User: The target is a DUF7710 domain-containing protein from Chitinophaga.

Target sequence: MNTIESVWVFHGIDARFAGGVFTDVSLAEAWILKHRLTGVLTQYPINAGCYDWAIEEELFAPTKNEHYTSTFVGKFTTAAQEHIHFEEGIRC

Starting minibinder: GPELNLASLATHIVRVFREGEDAALMRAILDSGEDDVEDVKAFLKDGFEKKAFVLTDEIAETYAKLLVEHRPEVKAMYERYLARYEASQ

Modelled complex:
Amino acid sequence: MNTIESVWVFHGIDARFAGGVFTDVSLAEAWILKHRLTGVLTQYPINAGCYDWAIEEELFAPTKNEHYTSTFVGKFTTAAQEHIHFEEGIRC
Amino acid sequence: GPELNLASLATHIVRVFREGEDAALMRAILDSGEDDVEDVKAFLKDGFEKKAFVLTDEIAETYAKLLVEHRPEVKAMYERYLARYEASQ
């Protein structure tokens, strides 16, 4: 039995949106190498928003009114997620 | 935990400090020779939070130390990545 609890999402350094989603980091790395991509591969939990995930993991605690706004929640990200950087296909 | 290196720092500061006044502030820090890690840490935490890109205290400290210790390389990477982003827009 294999339970998929997370995915890897790739964002190119010059992109506004994600360019690929992978359950297997090795498949993501092969794809990044094949196309000699520059960017970041970030691990995301499944069925959880990053804001809520970070609060549950005790990586963030809201302390200002701004932190509770839909704008902040919808924009939320953190460097605490597992991530791997690539330049021209090579892991940095 | 995440791998925190010069590439992660450079990529993240480009994403946060990429336009207008934000880019000017980052360049001022990179050009200033400021070597007080706590001042750089506070600058990074505040700038990232304003973009809803939260750094934990440990990550902010690590990034500040990397910036102070490797300033010329961080600046070169920042400018290279920012130029690539700007050319694609």

Expert: All structures and outcomes here are computed predictions, not measurements.

User: Is the G1N, V54I mutant predicted to bind worse than the starting baseline?

Expert: No, they're comparable. At the binder's tip, Asn1 loses glycine's backbone hydrogen bond to target Glu82. Loop residue Ile54 keeps valine's backbone bonds and its packing against target Phe60 and Phe76, and also reaches Phe72. This aromatic patch seems to accept either branched hydrocarbon. The baseline stays.

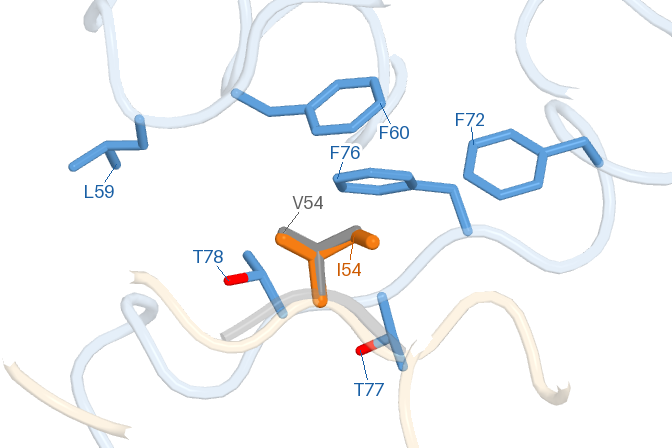
V54I near target Phe60, Phe72 and Phe76, with the old side chain gray, the new one orange and target residues blue. Each close-up shows one of several predicted models, with close polar atoms joined by dashes; some don't hold up in repeat predictions, and the text doesn't count them.

User: Would adopting P2V with A52S improve our hit?

Expert: No, it's a predicted setback. Both are loop positions. Val2 keeps proline's contact with target Ala80 but loses His83. Ser52 retains alanine's contacts, though nearby binder Val54 loses a backbone bond to target Ala79. Either mutation could be responsible, and neither is kept.

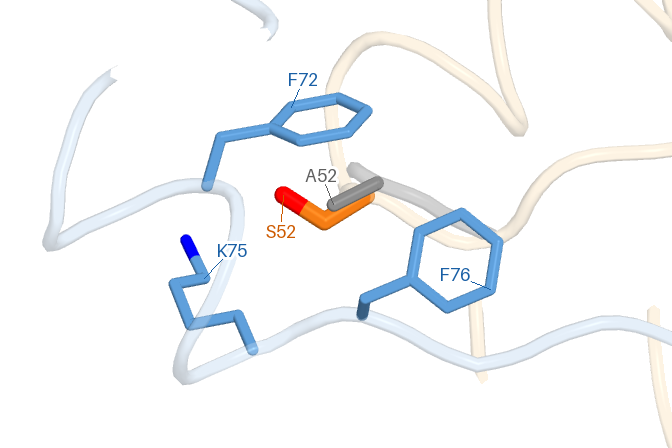
A52S beside target Phe72, Lys75 and Phe76.

User: How does E3R affect recognition of the target?

Expert: Predicted recognition is essentially the same. In the opening loop, Glu3's salt bridge with target Arg91 gives way to two neighboring positive charges. That this costs nothing evident suggests the pairing matters little. Glu3 stays.

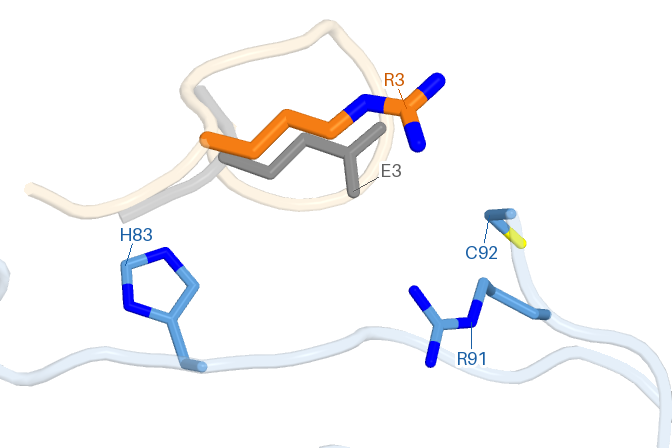
E3R near target His83, Arg91 and Cys92.

User: Does F53K make a better or a worse binder?

Expert: Neither; the prediction stays comparable. The binder's loop residue Phe53 rests on target Thr77, Thr78 and Ala79, whereas lysine only grazes Lys75 and Thr77. The ring appears dispensable, but the baseline is unchanged.

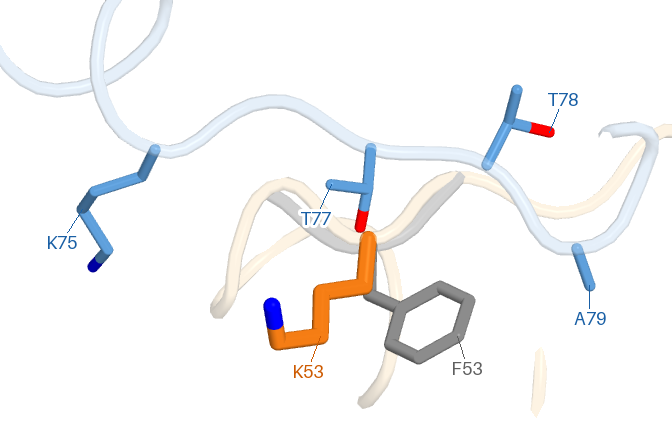
F53K beside target Lys75, Thr77, Thr78 and Ala79.

User: Is the V14H mutant expected to bind worse than the baseline?

Expert: No, better. Val14, in the first helix, has no lasting target contact, while the longer histidine reaches target Ile13. That packing plausibly outweighs the contacts binder Arg84 and Ser88 lose with target Thr38 and Asp14, respectively. V14H enters the baseline.

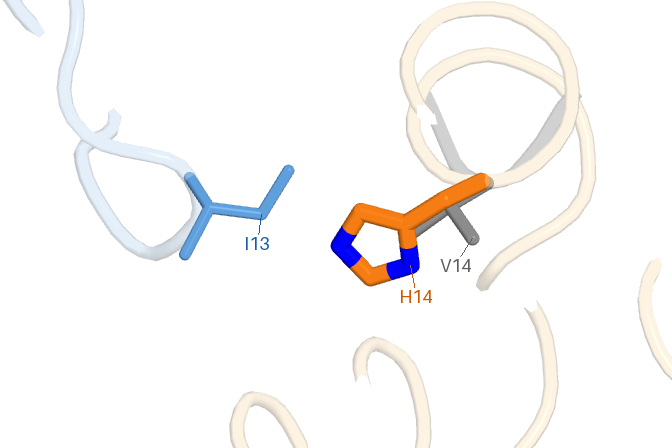
V14H next to target Ile13.

User: Would switching to G1Y with Y81K be an improvement?

Expert: No, a large predicted setback. Tyr1 loses the backbone bond to target Glu82. In the fourth helix, Tyr81 packs against target Ile13 and hydrogen-bonds to Glu87; lysine offers Glu87 a salt bridge but leaves Ile13. Binder Arg84 also loses its bridge to target Asp14. Charge may be a poor substitute for the ring, though G1Y could contribute. Both are dropped.

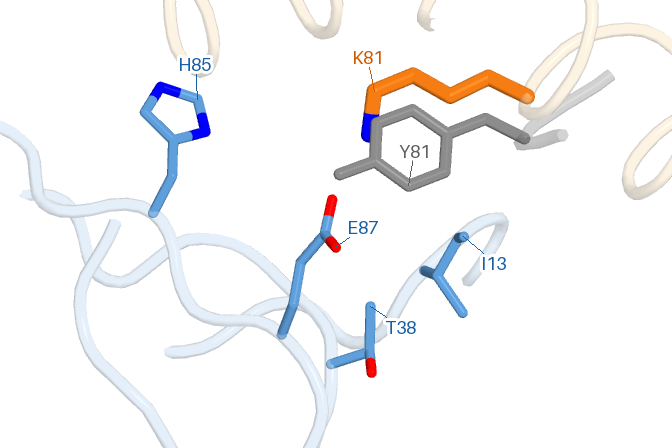
Y81K among target Ile13, Thr38, His85 and Glu87.

User: What does A7S do to recognition?

Expert: It looks essentially unchanged in the prediction. Serine, like alanine, is small and sits against target His85 and Cys92 from the first helix. Its hydroxyl finds no hydrogen bond to the target, and Ala7 remains for now.

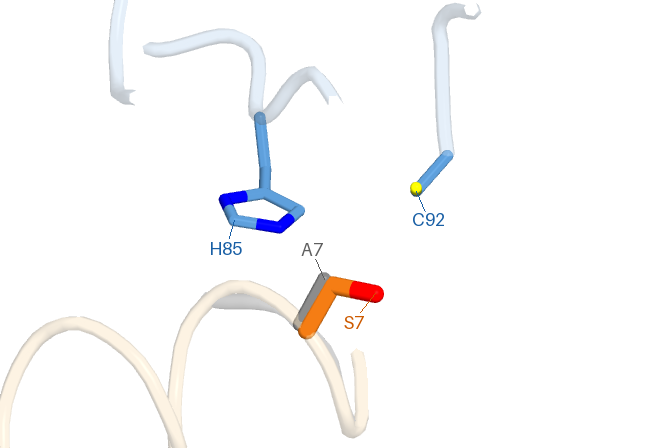
A7S against target His85 and Cys92.

User: Is the binder better or worse with K51F and R80P?

Expert: Worse, as modelled. Position 51, in the third helix, only brushes target Lys75 with either side chain. Pro80 removes arginine's salt bridge to target Glu87, and binder Arg84 stops packing against target Ile13 and Asp14. Proline lacks a backbone NH and may disturb the fourth helix, making it the likelier culprit. Neither is kept.

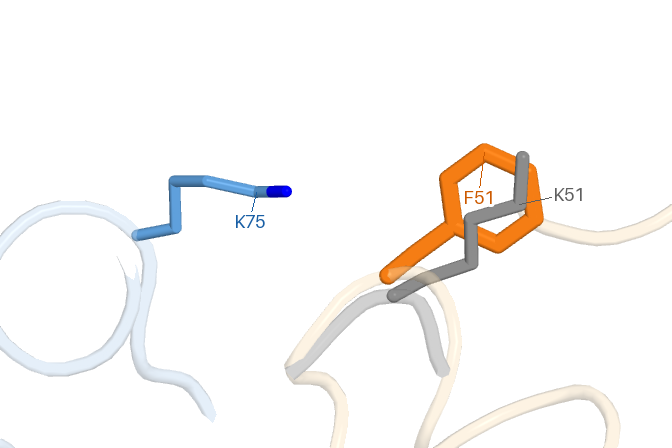
K51F near target Lys75.

User: Is predicted binding worse for the V54Q, I59Y mutant?

Expert: Yes, far worse. Gln54 keeps valine's contacts and adds hydrogen bonds to target Leu59 and Thr78. Tyr59, in the fourth helix, lies on target Ala79 and Ala80 as isoleucine does. Binder Thr56 and Arg84 lose some packing, but the contacts hardly explain so large a drop. A polar amide among aromatic rings, or tyrosine's bulk, may be costly. The baseline holds.

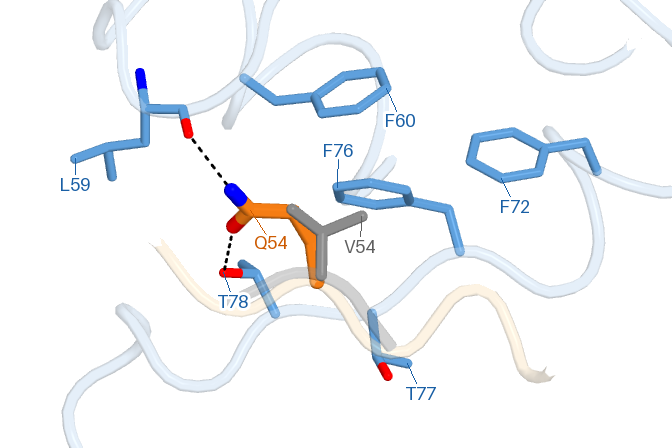
V54Q among target Leu59, Phe60, Phe76 and Thr78.

User: Would D35E with E49L improve our hit?

Expert: Yes, a predicted improvement. Loop position 35 has no stable target contact either way. In the third helix, Leu49 trades glutamate's salt bridge to target Lys64 and hydrogen bond to His67 for packing on Phe72. Elsewhere, binder Arg15 and Arg18 engage target His11 and Ala15. Covering an aromatic ring may be worth more than those polar links, although E49L isn't tested alone. Both mutations join the baseline.

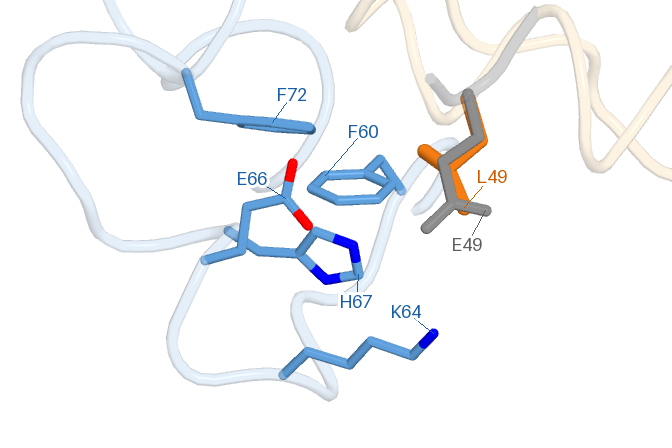
E49L near target Lys64, His67 and Phe72.

User: How does Y81L affect recognition?

Expert: Predicted recognition suffers badly. The mutant has no reliable modelled placement on the target, so its contacts can't be read. Leucine has neither the ring that meets target Ile13 nor the hydroxyl that bonds to Glu87. Together with the lysine result, this suggests tyrosine's combination matters, and it stays.

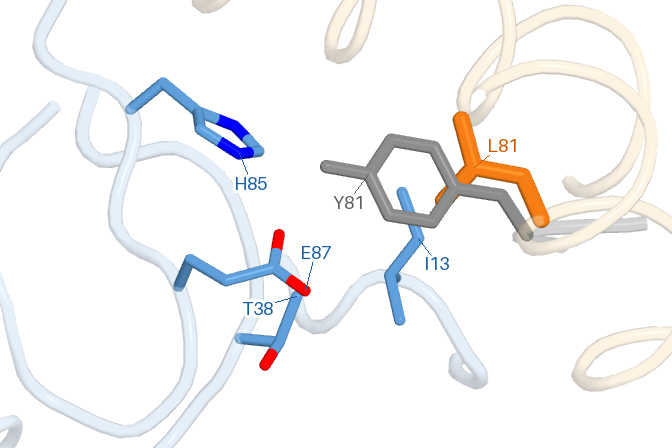
Y81L, overlaid on the earlier design's pose, near target Ile13, Thr38, His85 and Glu87.

User: Do P2A and A7L make a better or a worse binder?

Expert: A much worse one, by prediction. Ala2 gains a backbone bond to target Glu82 but gives up proline's packing on Ala80 and His83. Leu7 touches target His85 as well as Cys92, though it may be too bulky there. Both mutants replacing Pro2 lose its His83 contact and fare worse, but each has a second mutation. The baseline stands.

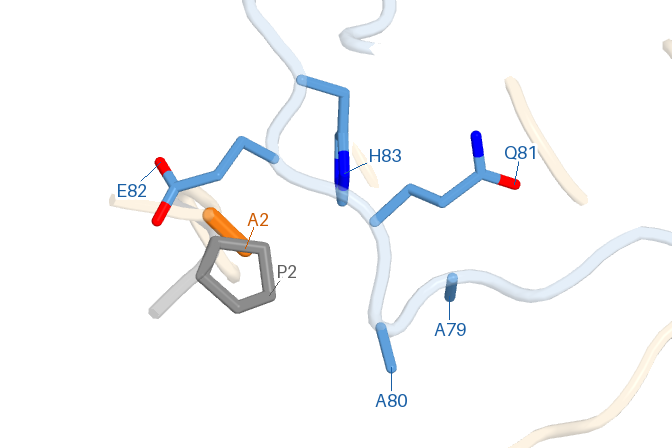
P2A beside target Ala80, Glu82 and His83.

User: Is the Y85W mutant predicted to bind worse?

Expert: No, they're comparable. From the fourth helix, tryptophan packs on target Asp14 and Arg16 as tyrosine does, but lacks the hydrogen bond to Arg16. Either ring seems adequate, and Tyr85 is retained.

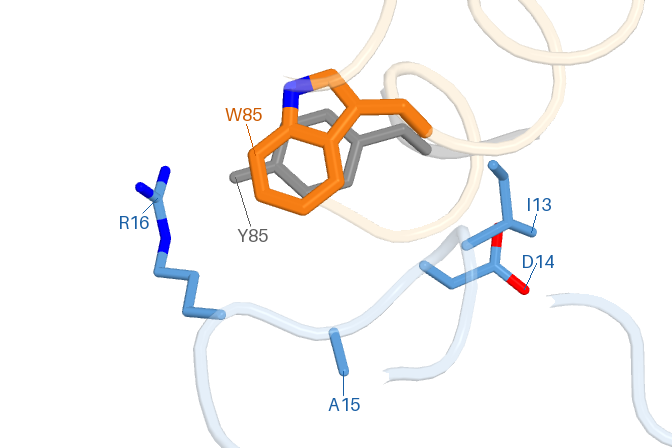
Y85W against target Asp14 and Arg16.

User: Would A7S together with R15F improve on the baseline?

Expert: Yes, predicted binding improves. In the first helix, Arg15 packs only on target His11, while phenylalanine also covers Gly12, Ile13 and Val40, a largely nonpolar surface suited to a ring. Ser7 touches target His85 as well as Cys92, and binder His14 gains a hydrogen bond to the target's Ile13 backbone. Since A7S alone was neutral earlier, Phe15 probably drives the gain. Both carry forward.

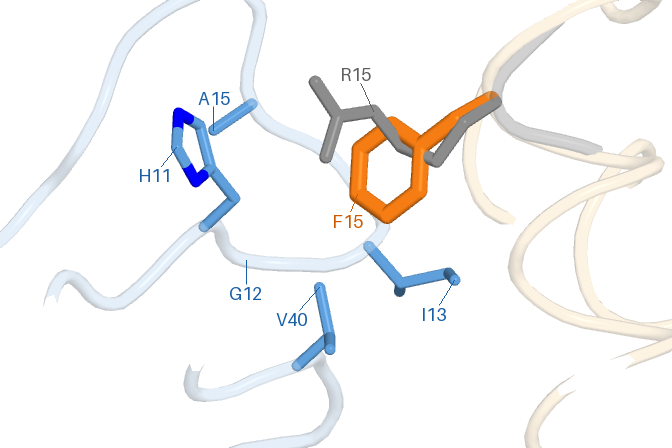
R15F over target His11, Gly12, Ile13 and Val40.

User: What happens to recognition with H12E and H14F?

Expert: It suffers in the prediction. In the first helix, His12 packs against target Ala79 and His83, which glutamate scarcely reaches. Phe14 still contacts target Ile13 but cannot make histidine's hydrogen bond to its backbone, and binder Arg18 loses its bond there too. Either loss could matter, so both histidines stay.

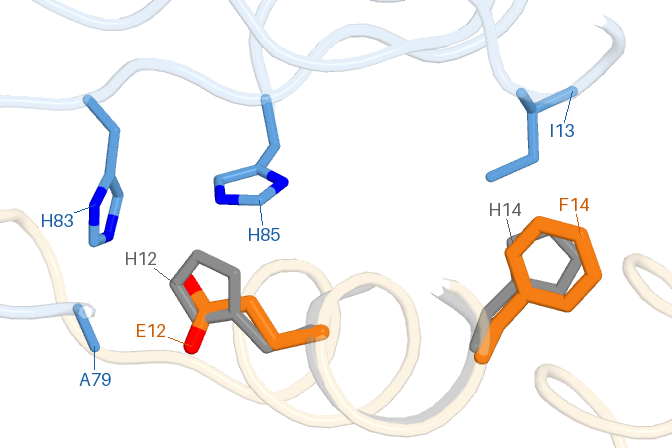
H12E and H14F near target Ile13, Ala79, His83 and His85.

User: Better or worse with H14I and L49F?

Expert: Far worse, as computed. Ile14 likewise keeps the packing on target Ile13 without the hydrogen bond, and binder Phe15 loses target Gly12. Phe49 reaches target Phe60 and His67 in addition to leucine's partner Phe72, yet the pair still loses ground. The missing bond or crowding at 49 could contribute. Neither is adopted.

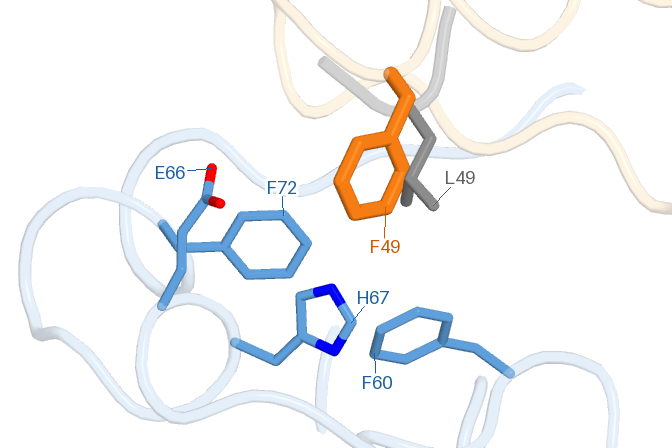
L49F among target Phe60, His67 and Phe72.

User: Is the H12Q, F53L mutant expected to bind worse?

Expert: Yes, far worse. Gln12 makes only glancing contact with histidine's partners, target Ala79 and His83. Leu53 keeps target Thr77 and Thr78 but loses Ala79. Because lysine was tolerated at 53 earlier, losing His12 is the likelier cause, though unproven. The baseline is unchanged.

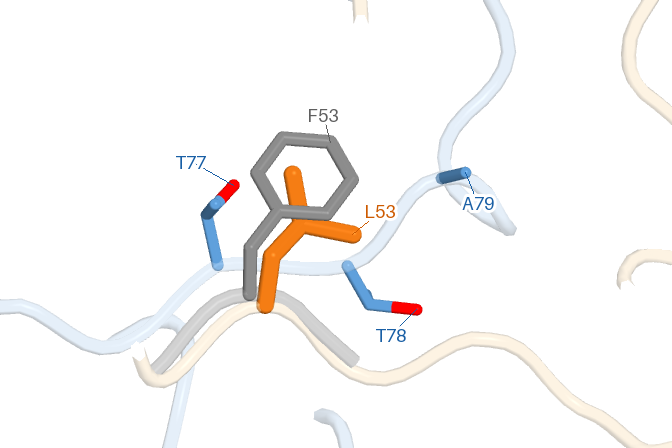
F53L beside target Thr77, Thr78 and Ala79.

User: Which design is best overall?

Expert: The one carrying A7S, V14H, R15F, D35E and E49L. It is predicted to bind far better than the start, with a confidently modelled interface.

Final sequence: GPELNLSSLATHIHFVFREGEDAALMRAILDSGEEDVEDVKAFLKDGFLKKAFVLTDEIAETYAKLLVEHRPEVKAMYERYLARYEASQ

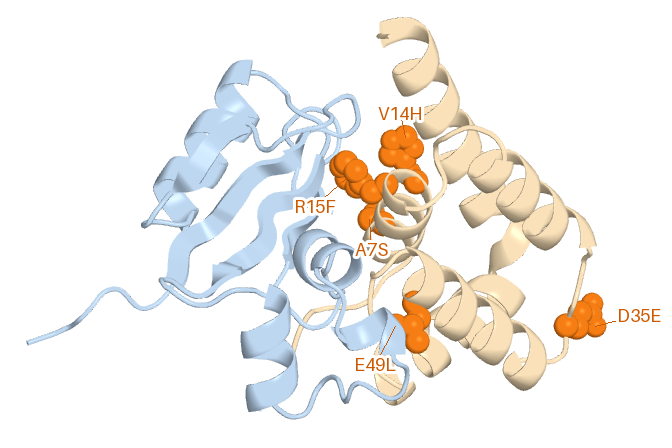
The final complex, with the target pale blue, the binder pale orange and side chains that differ from the start as orange spheres.

User: What does this target want from a binder?

Expert: The predictions favor rings around target Ile13. Binder Tyr81 has the clearest support, packing there while bonding to target Glu87. His14 adds packing and a backbone hydrogen bond, and Phe15 spreads from target His11 to Val40. Alongside them, binder Arg80 and Arg84 pair with target Glu87 and Asp14.

At the target's aromatic patch of Phe60, Phe72 and Phe76, they favor moderate hydrocarbons: leucine at binder position 49 and valine or isoleucine at 54, with the 52–54 loop bonding backbone to backbone with target Thr77 and Ala79. Binder Pro2 and His12 against target His83, and a small residue at 7, also look worth keeping, though that evidence comes mostly from paired mutations. Binder positions 3, 53 and 85 tolerate the single substitutions tried.

The predictions argue most clearly against replacing binder Tyr81. More tentatively, they disfavor proline in the fourth helix, a purely nonpolar residue at 14, and combining a polar residue at 54 with a bulky one at 59.